Minibinder swaps against molybdenum cofactor biosynthesis protein B from a Rhodothermaceae bacterium

Target sequence, possibly one domain of the protein: MSIHESGAPATLRFTLITVSDTRTKATDKSGACMARLVQHSGHTIASQCIIPDEPDVIQETIHAQSGNTDVVCVSGGTGISHRDQTFEAIHPLLDKRLPGFGELFRVLSWDQVGSRAMLSRAIAGTCADLIIFVVPGSPKAVELAMEKLILPEARHLVAELHKDSL

Starting design, a 66-residue minibinder: MTDERARRKARIIERLKLPMWINVPPPGNPGAEDVADREWRPMANNVELFDRIGEAMLRREERRAA

This is the structural model for those sequences.
């Protein structure tokens, strides 16, 4: 197994979570896009699921991934409507936050959607042994985040999370 | 846990009417790592996870009532 210069494995385990009250496996284009990009980059998918936008469902699904995955990518439920609960569910779980992720995502998103980028409540951070990324649920938003931010930095962030462990 | 609390928890779990799905290796290929070789199944088959979800939702309701 090749080891990244910072000590992380070259191959990471990803969990992909689609948060939607309406999507099914047949209609979740964003989840399919994430899966393709993760595997194309040489990583494995430990788990992939579709869950409703319910805070307790989101939180318990994330907790179930500890020990089984390195990176959790959550898409959907990031707007400001009553049913958009993903930010509110995940933000309190983060031990350390990466505000730069959301900042960079919105800068890149500006080139696609202009001022509508301010509606994107994308966040990232750590939770125990996990790196968690949260992005809007559209295929374009997922592709942007995965290709420009998440996949380029995933190994480094995982390595930094475990740097002083055992 | 009281009988009333247990019944409330069960009702909360039943109210999760929206589908929950997980993509898992098939029984004939339990080592399938490529998602194209996996199959989608209802997440409700994970009884332990659903019990944890129900408990969390019930605790949230109890905090709001206090």
């Amino acid at each position: 197994m090749s080891i990244h210069e910072s000590g992380a494995p070259a191959t990471l385990r990803f969990t992909l979570i689609t948060v939607s009250d309406t999507r099914t496996k047949a209609t979740d284009k964003s989840g399919a896009c994430m899966a393709r990009l993760v595997q194309h980059s040489g990583h494995t998918i430990a788990s992939q699921c579709i869950i409703p936008d319910e805070p307790d469902v989101i939180q318990e699904t994330i907790h179930a991934q500890s020990g089984n995955t390195d990176v959790v990518c959550v898409s959907g439920g990031t707007g400001i409507s009553h049913r958009d609960q993903t930010f509110e569910a995940i933000h309190p779980l983060l031990d350390k936050r990466l505000p730069g992720f959301g900042e960079l995502f919105r800068v890149l998103s500006w080139d696609q959607v202009g001022s509508r980028a301010m509606l994107s409540r994308a966040i990232a951070g750590t939770c125990a042994d996990l790196i968690i990324f949260v992005v809007p649920g559209s295929p374009k938003a997922v592709e942007l985040a995965m290709e420009k931010l998440i996949l380029p930095e995933a190994r480094h962030l995982v390595a930094e999370l475990h740097k002083d462990s055992l | 846990m009281t009988d009333e609390r247990a019944r409330r928890k069960a009702r909360i779990i039943e109210r999760l009417k929206l589908p929950m799905w997980i993509n898992v290796p098939p029984p004939g290929n339990p080592g399938a790592e490529d998602v194209a070789d996996r199959e989608w199944r209802p997440m409700a088959n994970n009884v332990e996870l659903f019990d944890r979800i129900g408990e969390a939702m019930l605790r949230r309701e109890e905090r709001r009532a206090a």

The target's Glu60 is the residue to find first: a negatively charged side chain on a helix, with the target's Asp56 one turn before it and the small hydrophobic Val57 between them. Next to this helix runs a strand, target residues Ser47 to Ile51, and a loop carrying the target's Asp21 lies close by. The starting design lays its second helix against the acidic helix, pairs a short strand with the target's strand, and reaches the target's Pro52 and Glu54 from its first helix. All structures and binding effects described here are computed; none has been measured in a laboratory. Each mutant below is compared with the best design so far, which begins as the starting design.

1. E33R and V35K change two loop residues of the binder. Glu33 hydrogen-bonds the target's Gln39 through its backbone, and Val35 sits against the target's Ala35, Gln39 and Ile45. By the model's reckoning, the E33R, V35K mutant is a weaker binder than the best design so far, which stays in place. Arg33 keeps the backbone bond, but Lys35 has only marginal contact with the target's Gln39. Probably a charged lysine is a poor substitute for valine beside hydrophobic neighbours, though the pair is not separated here.

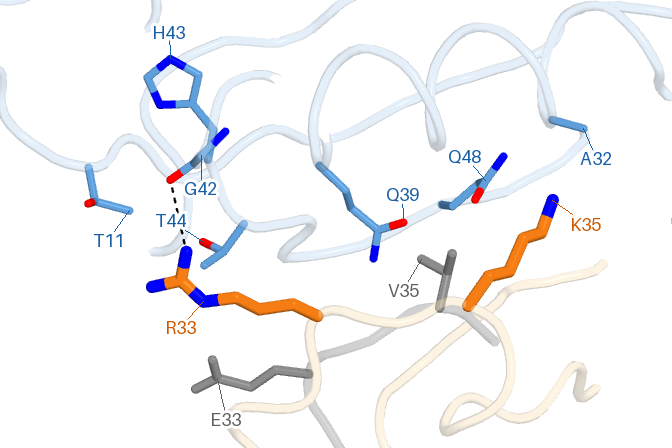
Close-up of V35K and E33R, old side chains gray, new ones orange and target residues blue, including Gln39, Thr44 and Gln48. Here and below, any dashes link polar atoms that lie close in one sampled model; only those that persist from model to model count as bonds in the text.

2. I22V trims a residue in the binder's first strand. Ile22 rests on the target's Cys49. Evaluated I22V. This binder is predicted to bind as strongly as the best design so far, which is kept. Val22 still rests on the target's Cys49, presumably because it is only slightly smaller and equally hydrophobic.

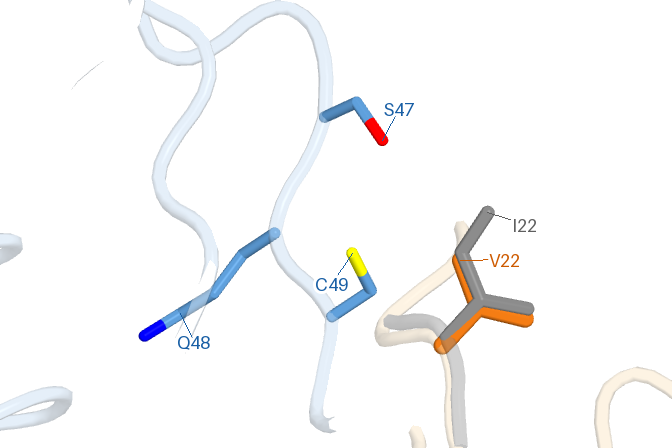
Close-up of I22V beside the target's Ser47, Gln48 and Cys49.

3. E33K and R52Y pair a loop swap with one on the binder's second helix. Glu33 makes its backbone bond to the target's Gln39, while Arg52 lies along the target's Glu60 and forms a salt bridge with it. The predicted interaction between the target and the E33K, R52Y mutant suffers badly, and the best design so far stays. The model settles on no reliable placement, so new contacts cannot be read. Losing arginine's positive charge opposite the target's Glu60 is a likely factor, but the two swaps are tested together.

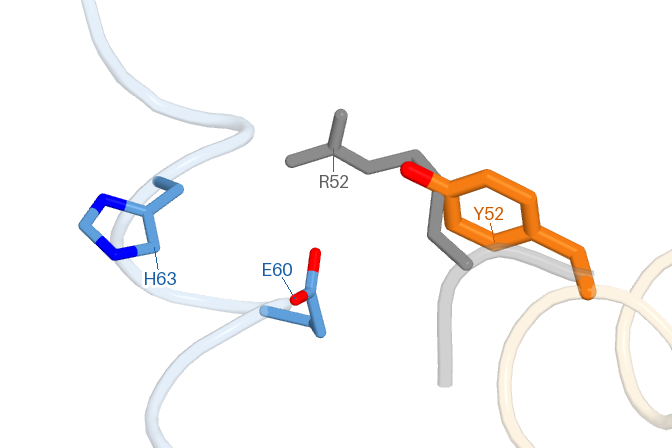
Close-up of R52Y with the target's Glu60 and His63.

4. L16N and L18V both fall on the binder's first helix. Leu16 covers the target's Glu54 and Val57; Leu18 covers the target's Asp21 and Pro52. By the model's reckoning, the L16N, L18V mutant is a weaker binder than the best design so far, which is retained. Asn16 finds no lasting contact with the target, and Val18 keeps only the target's Pro52. The likely cost is hydrophobic surface, with the share of each swap unknown.

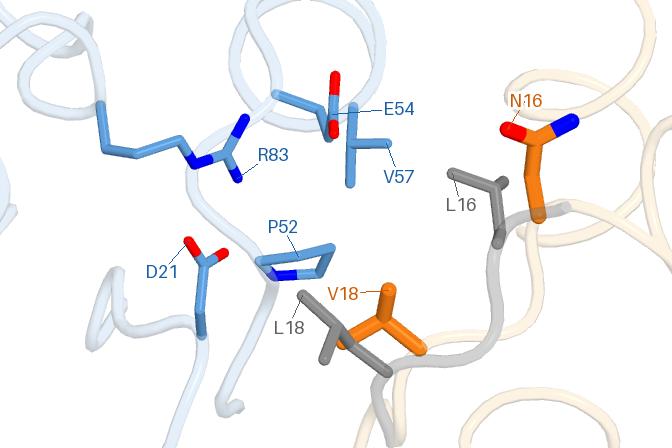
Close-up of L18V and L16N near the target's Asp21, Pro52, Glu54 and Val57.

5. R60Q acts near the end of the binder's second helix, where Arg60 forms a salt bridge with the target's Asp56. Evaluated R60Q. This binder is predicted to bind more weakly than the best design so far, which does not change. Gln60 only grazes the target's Asp56, and the binder's neighbouring Ala56 loses its contact with the same residue. Glutamine is polar but uncharged, so it probably cannot replace the attraction between opposite charges.

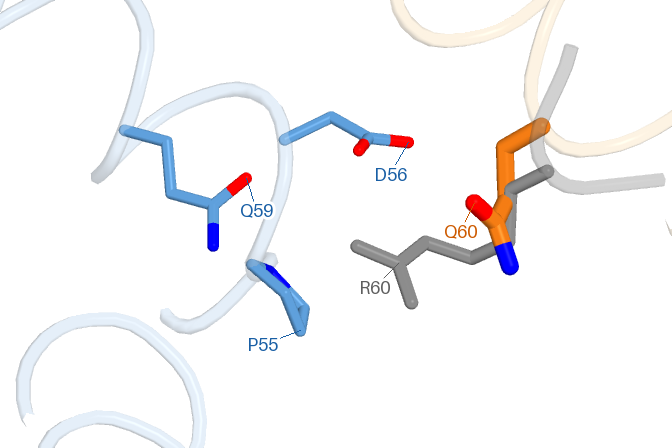
Close-up of R60Q with the target's Pro55, Asp56 and Gln59.

6. M20I and R60G change a loop residue and a helix residue of the binder. Met20 nestles among the target's Ile51, Pro52 and Val57, and Arg60 pairs with the target's Asp56. The predicted interaction between the target and the M20I, R60G mutant suffers severely; the best design so far stands. No dependable pose emerges, so the new contacts are unknown. Glycine has no side chain to offer the target's Asp56, which may be part of the loss, but the effect of M20I is not isolated.

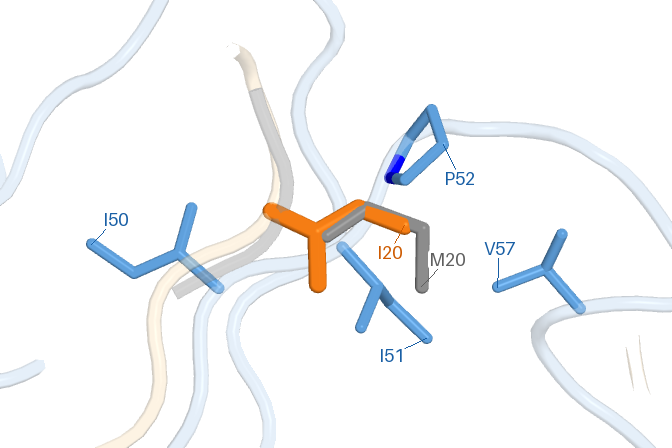
Close-up of M20I near the target's Ile50, Ile51, Pro52 and Val57.

7. R52Y now stands alone. Arg52, on the binder's second helix, contacts the target's Glu60 and forms a salt bridge with it. By the model's reckoning, the R52Y mutant is a much weaker binder than the best design so far, which is kept. Again the pose is too uncertain for contacts to be listed. As a single swap, it shows that this change is enough to cause a large predicted loss, plausibly because neutral tyrosine cannot pair with the target's Glu60 as arginine does.

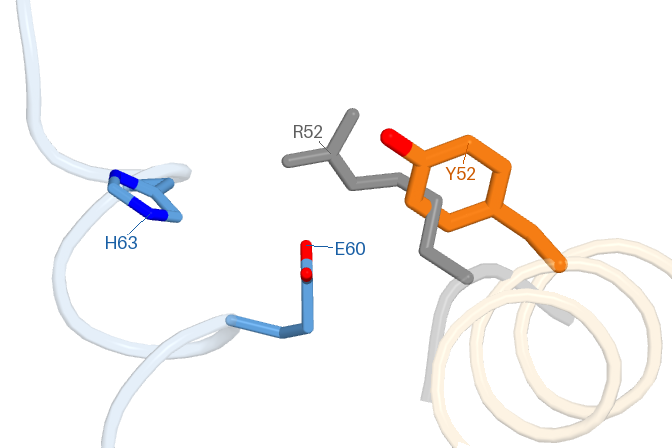
Close-up of R52Y, laid onto the earlier design's pose, with the target's Glu60 and His63.

8. L18K and V35A alter the binder's first helix and its loop. Leu18 touches the target's Asp21 and Pro52; Val35 touches the target's Ala35, Gln39 and Ile45. Evaluated L18K, V35A. This binder is predicted to bind more weakly than the best design so far, which remains. Neither Lys18 nor Ala35 holds a lasting contact with the target, although the binder's Asn23 now lies against the target's Gln48. Alanine is probably too small to fill valine's place, but L18K may matter as well.

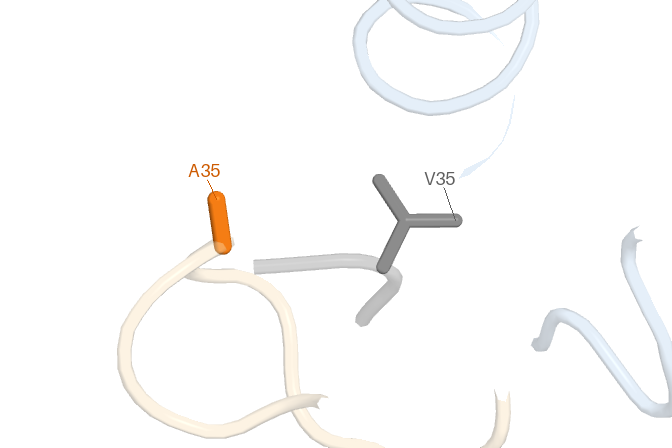
Close-up of V35A, with the old binder laid onto the new pose and no target residue near enough to be drawn.

9. I53M sits mid-helix on the binder's second helix, where Ile53 covers the target's Val57 and Glu60. The predicted interaction between the target and the I53M mutant is unaffected, and the best design so far is not replaced. Met53 covers the same two target residues. The likely reason is that one sizeable hydrophobic side chain stands in for another.

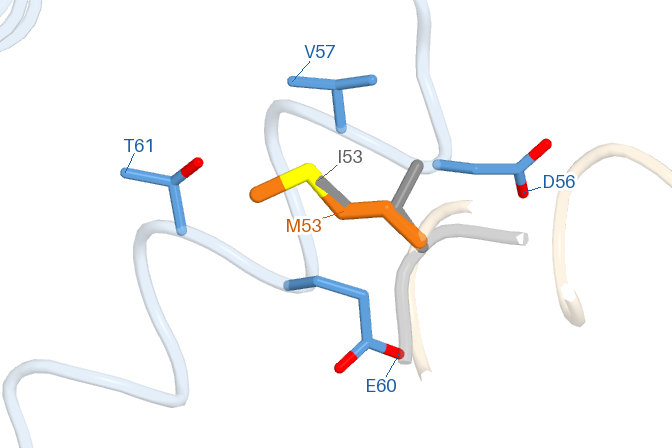
Close-up of I53M with the target's Asp56, Val57, Glu60 and Thr61.

10. R38I and R60V remove two positive charges from the binder, one in a loop and one on the second helix. The side chain of Arg38 hydrogen-bonds the backbone of the target's Ile45, and Arg60 forms its salt bridge with the target's Asp56. By the model's reckoning, the R38I, R60V mutant is a much weaker binder than the best design so far, which stays. No trustworthy pose is available. Uncharged Val60 cannot pair with the target's Asp56, a probable contributor, while the part played by R38I is unclear.

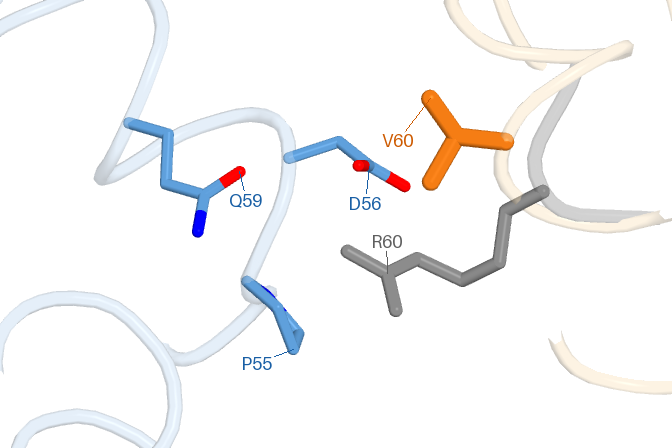
Close-up of R60V, laid onto the earlier design's pose, with the target's Pro55, Asp56 and Gln59.

11. N23T changes the binder's first strand, where Asn23 pairs backbone to backbone with the target's Gln48. Evaluated N23T. This binder is predicted to bind more weakly than the best design so far, which is kept. Thr23 retains that pairing, adds a side-chain bond to the backbone of the target's Gln48 and rests on the same residue. Elsewhere, the binder's Met20 loses the target's Ile51, while Glu33 and Val35 lose contacts with the target's Gln39; Asp34 and Arg38 gain hydrogen bonds. With gains and losses mixed, the contacts do not clearly explain the result.

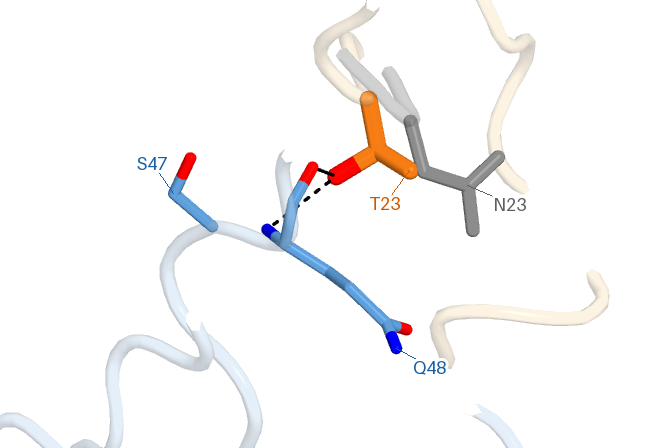
Close-up of N23T with the target's Ser47 and Gln48.

12. I22L and V35R affect the binder's strand and loop. Ile22 rests on the target's Cys49, and Val35 on the target's Ala35, Gln39 and Ile45. The predicted interaction between the target and the I22L, V35R mutant suffers, leaving the best design so far in place. Leu22 only brushes the target's Ser47 and Gln48, Arg35 has no stable contact, and the backbone bond from the binder's Glu33 disappears. Arginine's charge probably suits valine's hydrophobic surroundings poorly, though I22L could share the blame.

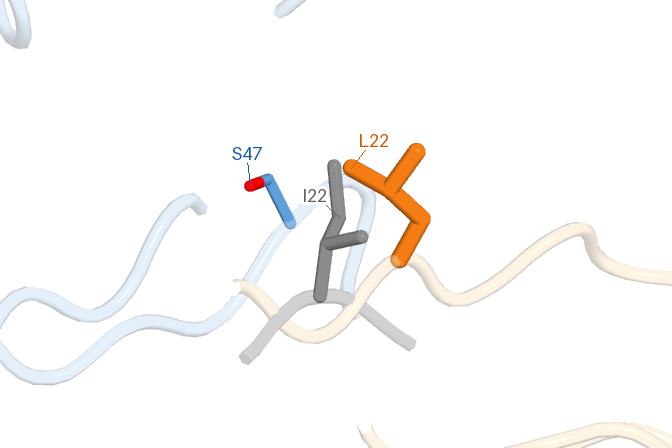
Close-up of I22L, with the old binder laid onto the new pose, beside the target's Ser47.

13. L16A and W21R shrink a residue on the binder's first helix and put a charge in its strand. Leu16 covers the target's Glu54 and Val57; Trp21 pairs backbone to backbone with the target's Ile50. By the model's reckoning, the L16A, W21R mutant is a much weaker binder than the best design so far, which is retained. The pose is not reliable enough to show new contacts. Both swaps remove hydrophobic bulk, a plausible cause, but their effects cannot be divided.

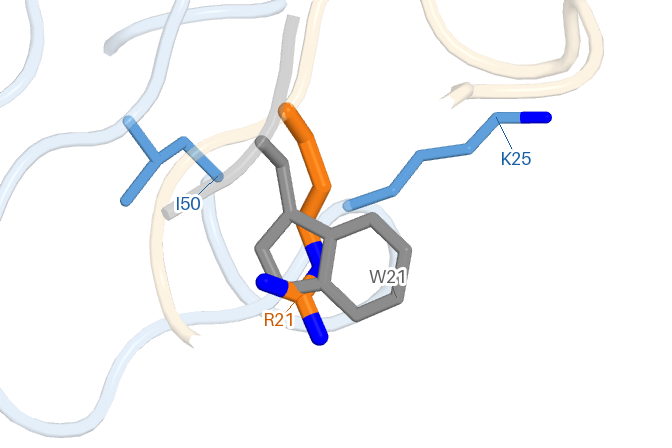
Close-up of W21R with the target's Lys25 and Ile50.

14. R8E and R38W change the binder's first helix and a loop. Arg8 has no lasting contact with the target; the side chain of Arg38 hydrogen-bonds the backbone of the target's Ile45. Evaluated R8E, R38W. This binder is predicted to bind more strongly than the best design so far, and both swaps are carried forward. Glu8 still touches nothing on the target, while Trp38 lies against the target's Ile45. The binder's Asn23 gains a hydrogen bond to the target's Gln48, although Leu16 and Met20 give up some contacts. Trp38's large aromatic surface may suit the target's Ile45, but the gain cannot be credited to either swap alone.

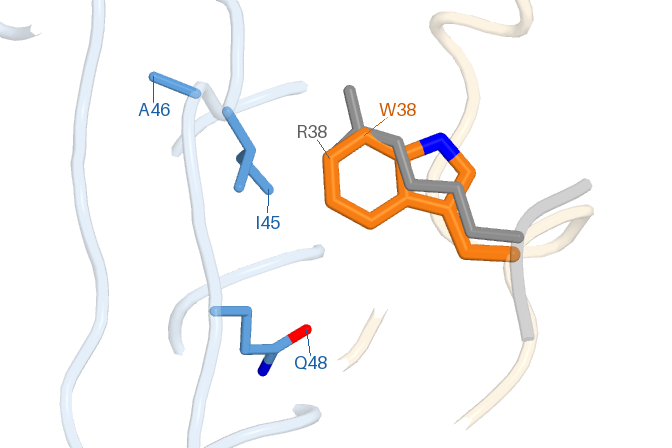
Close-up of R38W with the target's Ile45, Ala46 and Gln48.

15. P19R is made at the end of the binder's first helix, where Pro19 only skims the target's Pro52. The predicted interaction between the target and the P19R mutant benefits, and the swap joins the best design so far. Arg19 forms salt bridges with the target's Asp21 and Glu54 and rests on the target's Pro52, despite the like charge of the target's Arg83 nearby. The binder's Leu18 loses its contacts with the target's Asp21 and Pro52. A positive charge facing two acids probably outweighs that loss.

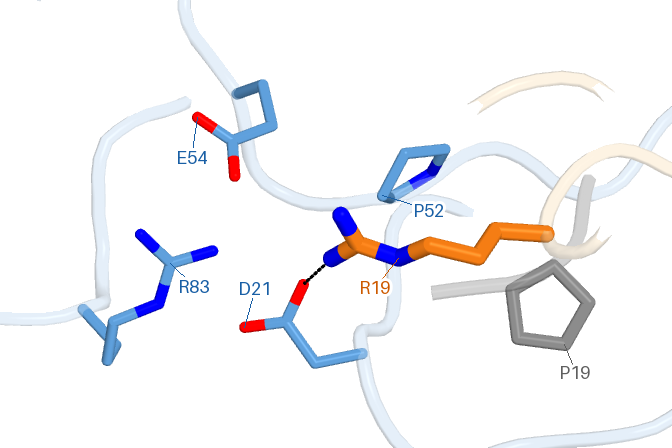
Close-up of P19R with the target's Asp21, Pro52, Glu54 and Arg83.

16. M20V shortens a loop residue of the binder. Met20 sits among the target's Ile51, Pro52 and Val57. By the model's reckoning, the M20V mutant is a weaker binder than the best design so far, which stays. Val20 makes only faint contact with the target's Ile50, Ile51 and Pro52, while the binder's Leu16 picks up the target's Pro52. Valine is probably too short to fill the space methionine occupies.

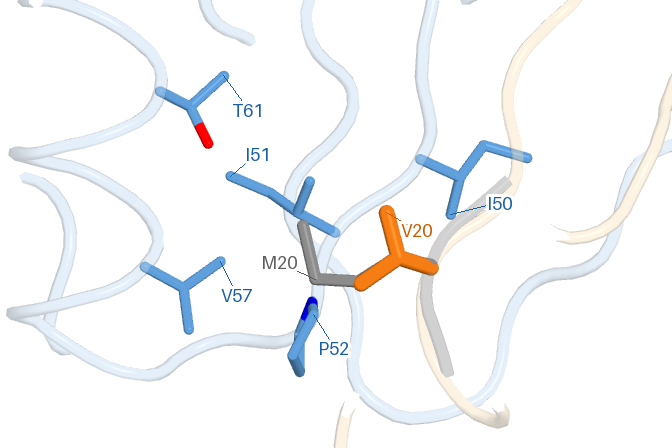
Close-up of M20V with the target's Ile50, Ile51, Pro52 and Val57.

17. V35H and A56Y enlarge a loop residue and a second-helix residue of the binder. Val35 touches the target's Ala35 and Gln39 and makes a backbone bond to that Gln39; Ala56 touches the target's Asp56. Evaluated V35H, A56Y. This binder is predicted to bind much more weakly than the best design so far, which is unchanged. Yet His35 keeps those contacts and adds the target's Ile45 and Gln48, and Tyr56 adds the target's Glu60. The contacts therefore do not explain the loss.

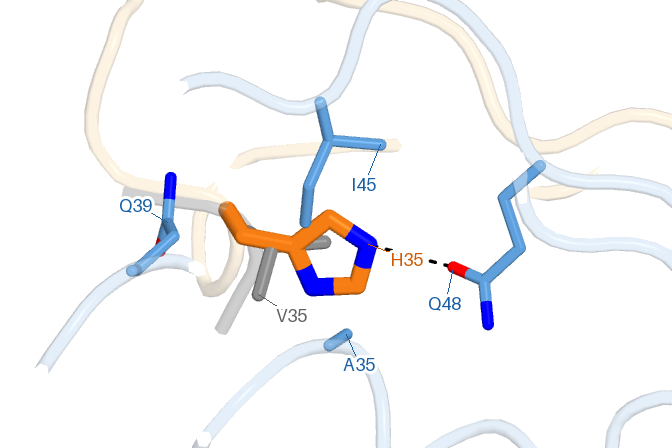
Close-up of V35H with the target's Ala35, Gln39, Ile45 and Gln48.

18. V35Y and R60I again join the binder's loop and second helix. Val35 contacts the target's Ala35 and Gln39, with a backbone bond to the latter, and Arg60 forms a salt bridge with the target's Asp56. The predicted interaction between the target and the V35Y, R60I mutant suffers heavily, so the best design so far is kept. Tyr35 reaches the target's Ala35, Ile45 and Gln48, with a hydrogen bond to Gln48, but Ile60 hardly meets the target's Asp56. The missing charge at position 60 is a likely contributor; the share due to V35Y is unknown.

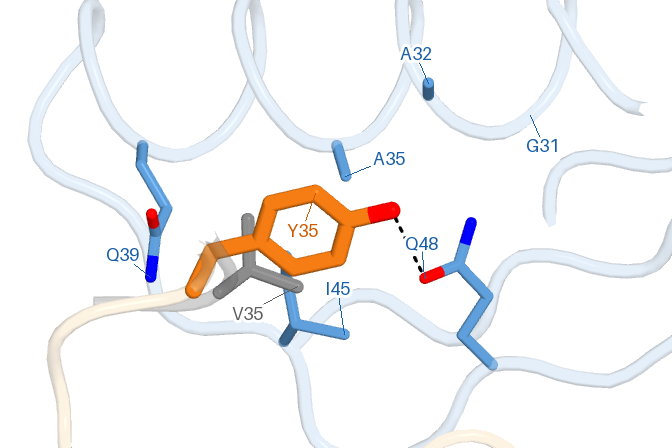
Close-up of V35Y with the target's Ala35, Gln39, Ile45 and Gln48.

19. R19K and E33H alter the binder's first helix and loop. Arg19 forms salt bridges with the target's Asp21 and Glu54 and rests on the target's Pro52; Glu33 makes its backbone bond to the target's Gln39. By the model's reckoning, the R19K, E33H mutant is as good a binder as the best design so far, which is not replaced. Lys19 keeps the target's Pro52 but shows no salt bridge, and His33 keeps the backbone bond. Lysine's positive charge near the same acids may be enough.

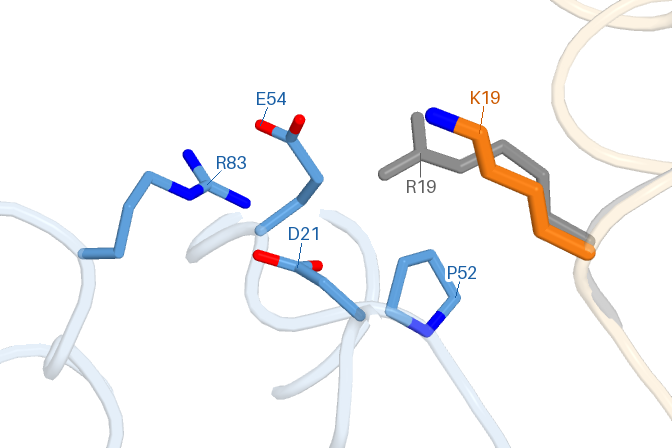
Close-up of R19K with the target's Asp21, Pro52, Glu54 and Arg83.

The overall best is the mutant that combines R8E, R38W and P19R, predicted to bind much more strongly than the starting design.

Final design: MTDERAREKARIIERLKLRMWINVPPPGNPGAEDVADWEWRPMANNVELFDRIGEAMLRREERRAA

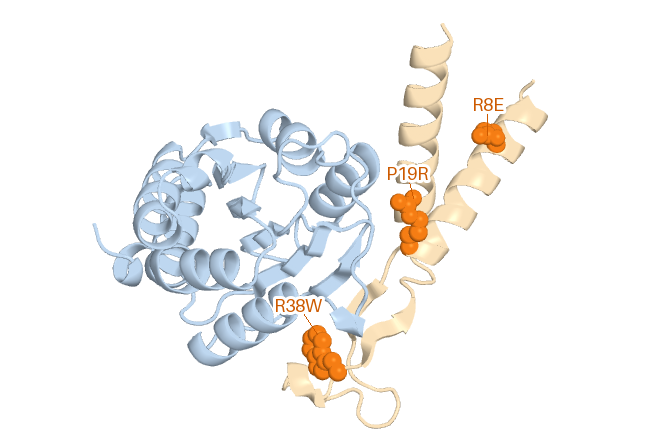
The whole final complex, target pale blue and binder pale orange, with the side chains changed from the start shown as orange spheres.

What this target wants from a binder

The predictions favor positive charge opposite the target's acidic helix. Arginine at binder position 52 faces the target's Glu60, and replacing it with tyrosine alone is predicted to be very costly. Arginine at position 60 faces the target's Asp56; glutamine alone weakens the prediction, and glycine, valine and isoleucine appear only in mutants that fare much worse alongside a second swap. At position 19, a long, positively charged side chain near the target's Asp21 and Glu54 is favored over proline. Lysine seems to serve as well as arginine, though it was tried together with E33H.

Between these charges, the interface calls for hydrophobic side chains of the right size. Methionine at position 20 suits the target's Ile51, Pro52 and Val57 better than valine does. Position 53 accepts isoleucine or methionine against the target's Val57, and position 22 accepts isoleucine or valine against the target's Cys49. Leucine at position 16 and tryptophan at position 21 are sensible to keep, although their replacements were only tested together or with other swaps. Tryptophan at position 38, against the target's Ile45, belongs to an improved design, but R8E arrived with it.

Along the target's strand, asparagine at position 23 is favored over threonine, even though threonine also pairs with the target's Gln48. Valine at position 35 is the safest choice: lysine, alanine, arginine, histidine and tyrosine all appear in weaker mutants, but always with a partner swap. Position 33 seems more tolerant, since its bond to the target's Gln39 comes from the backbone.

The main things to avoid are losing the positive charges at positions 52 and 60, and shortening the methionine at position 20. Extra contacts alone are a poor guide, as the N23T mutant and the V35H, A56Y mutant both show.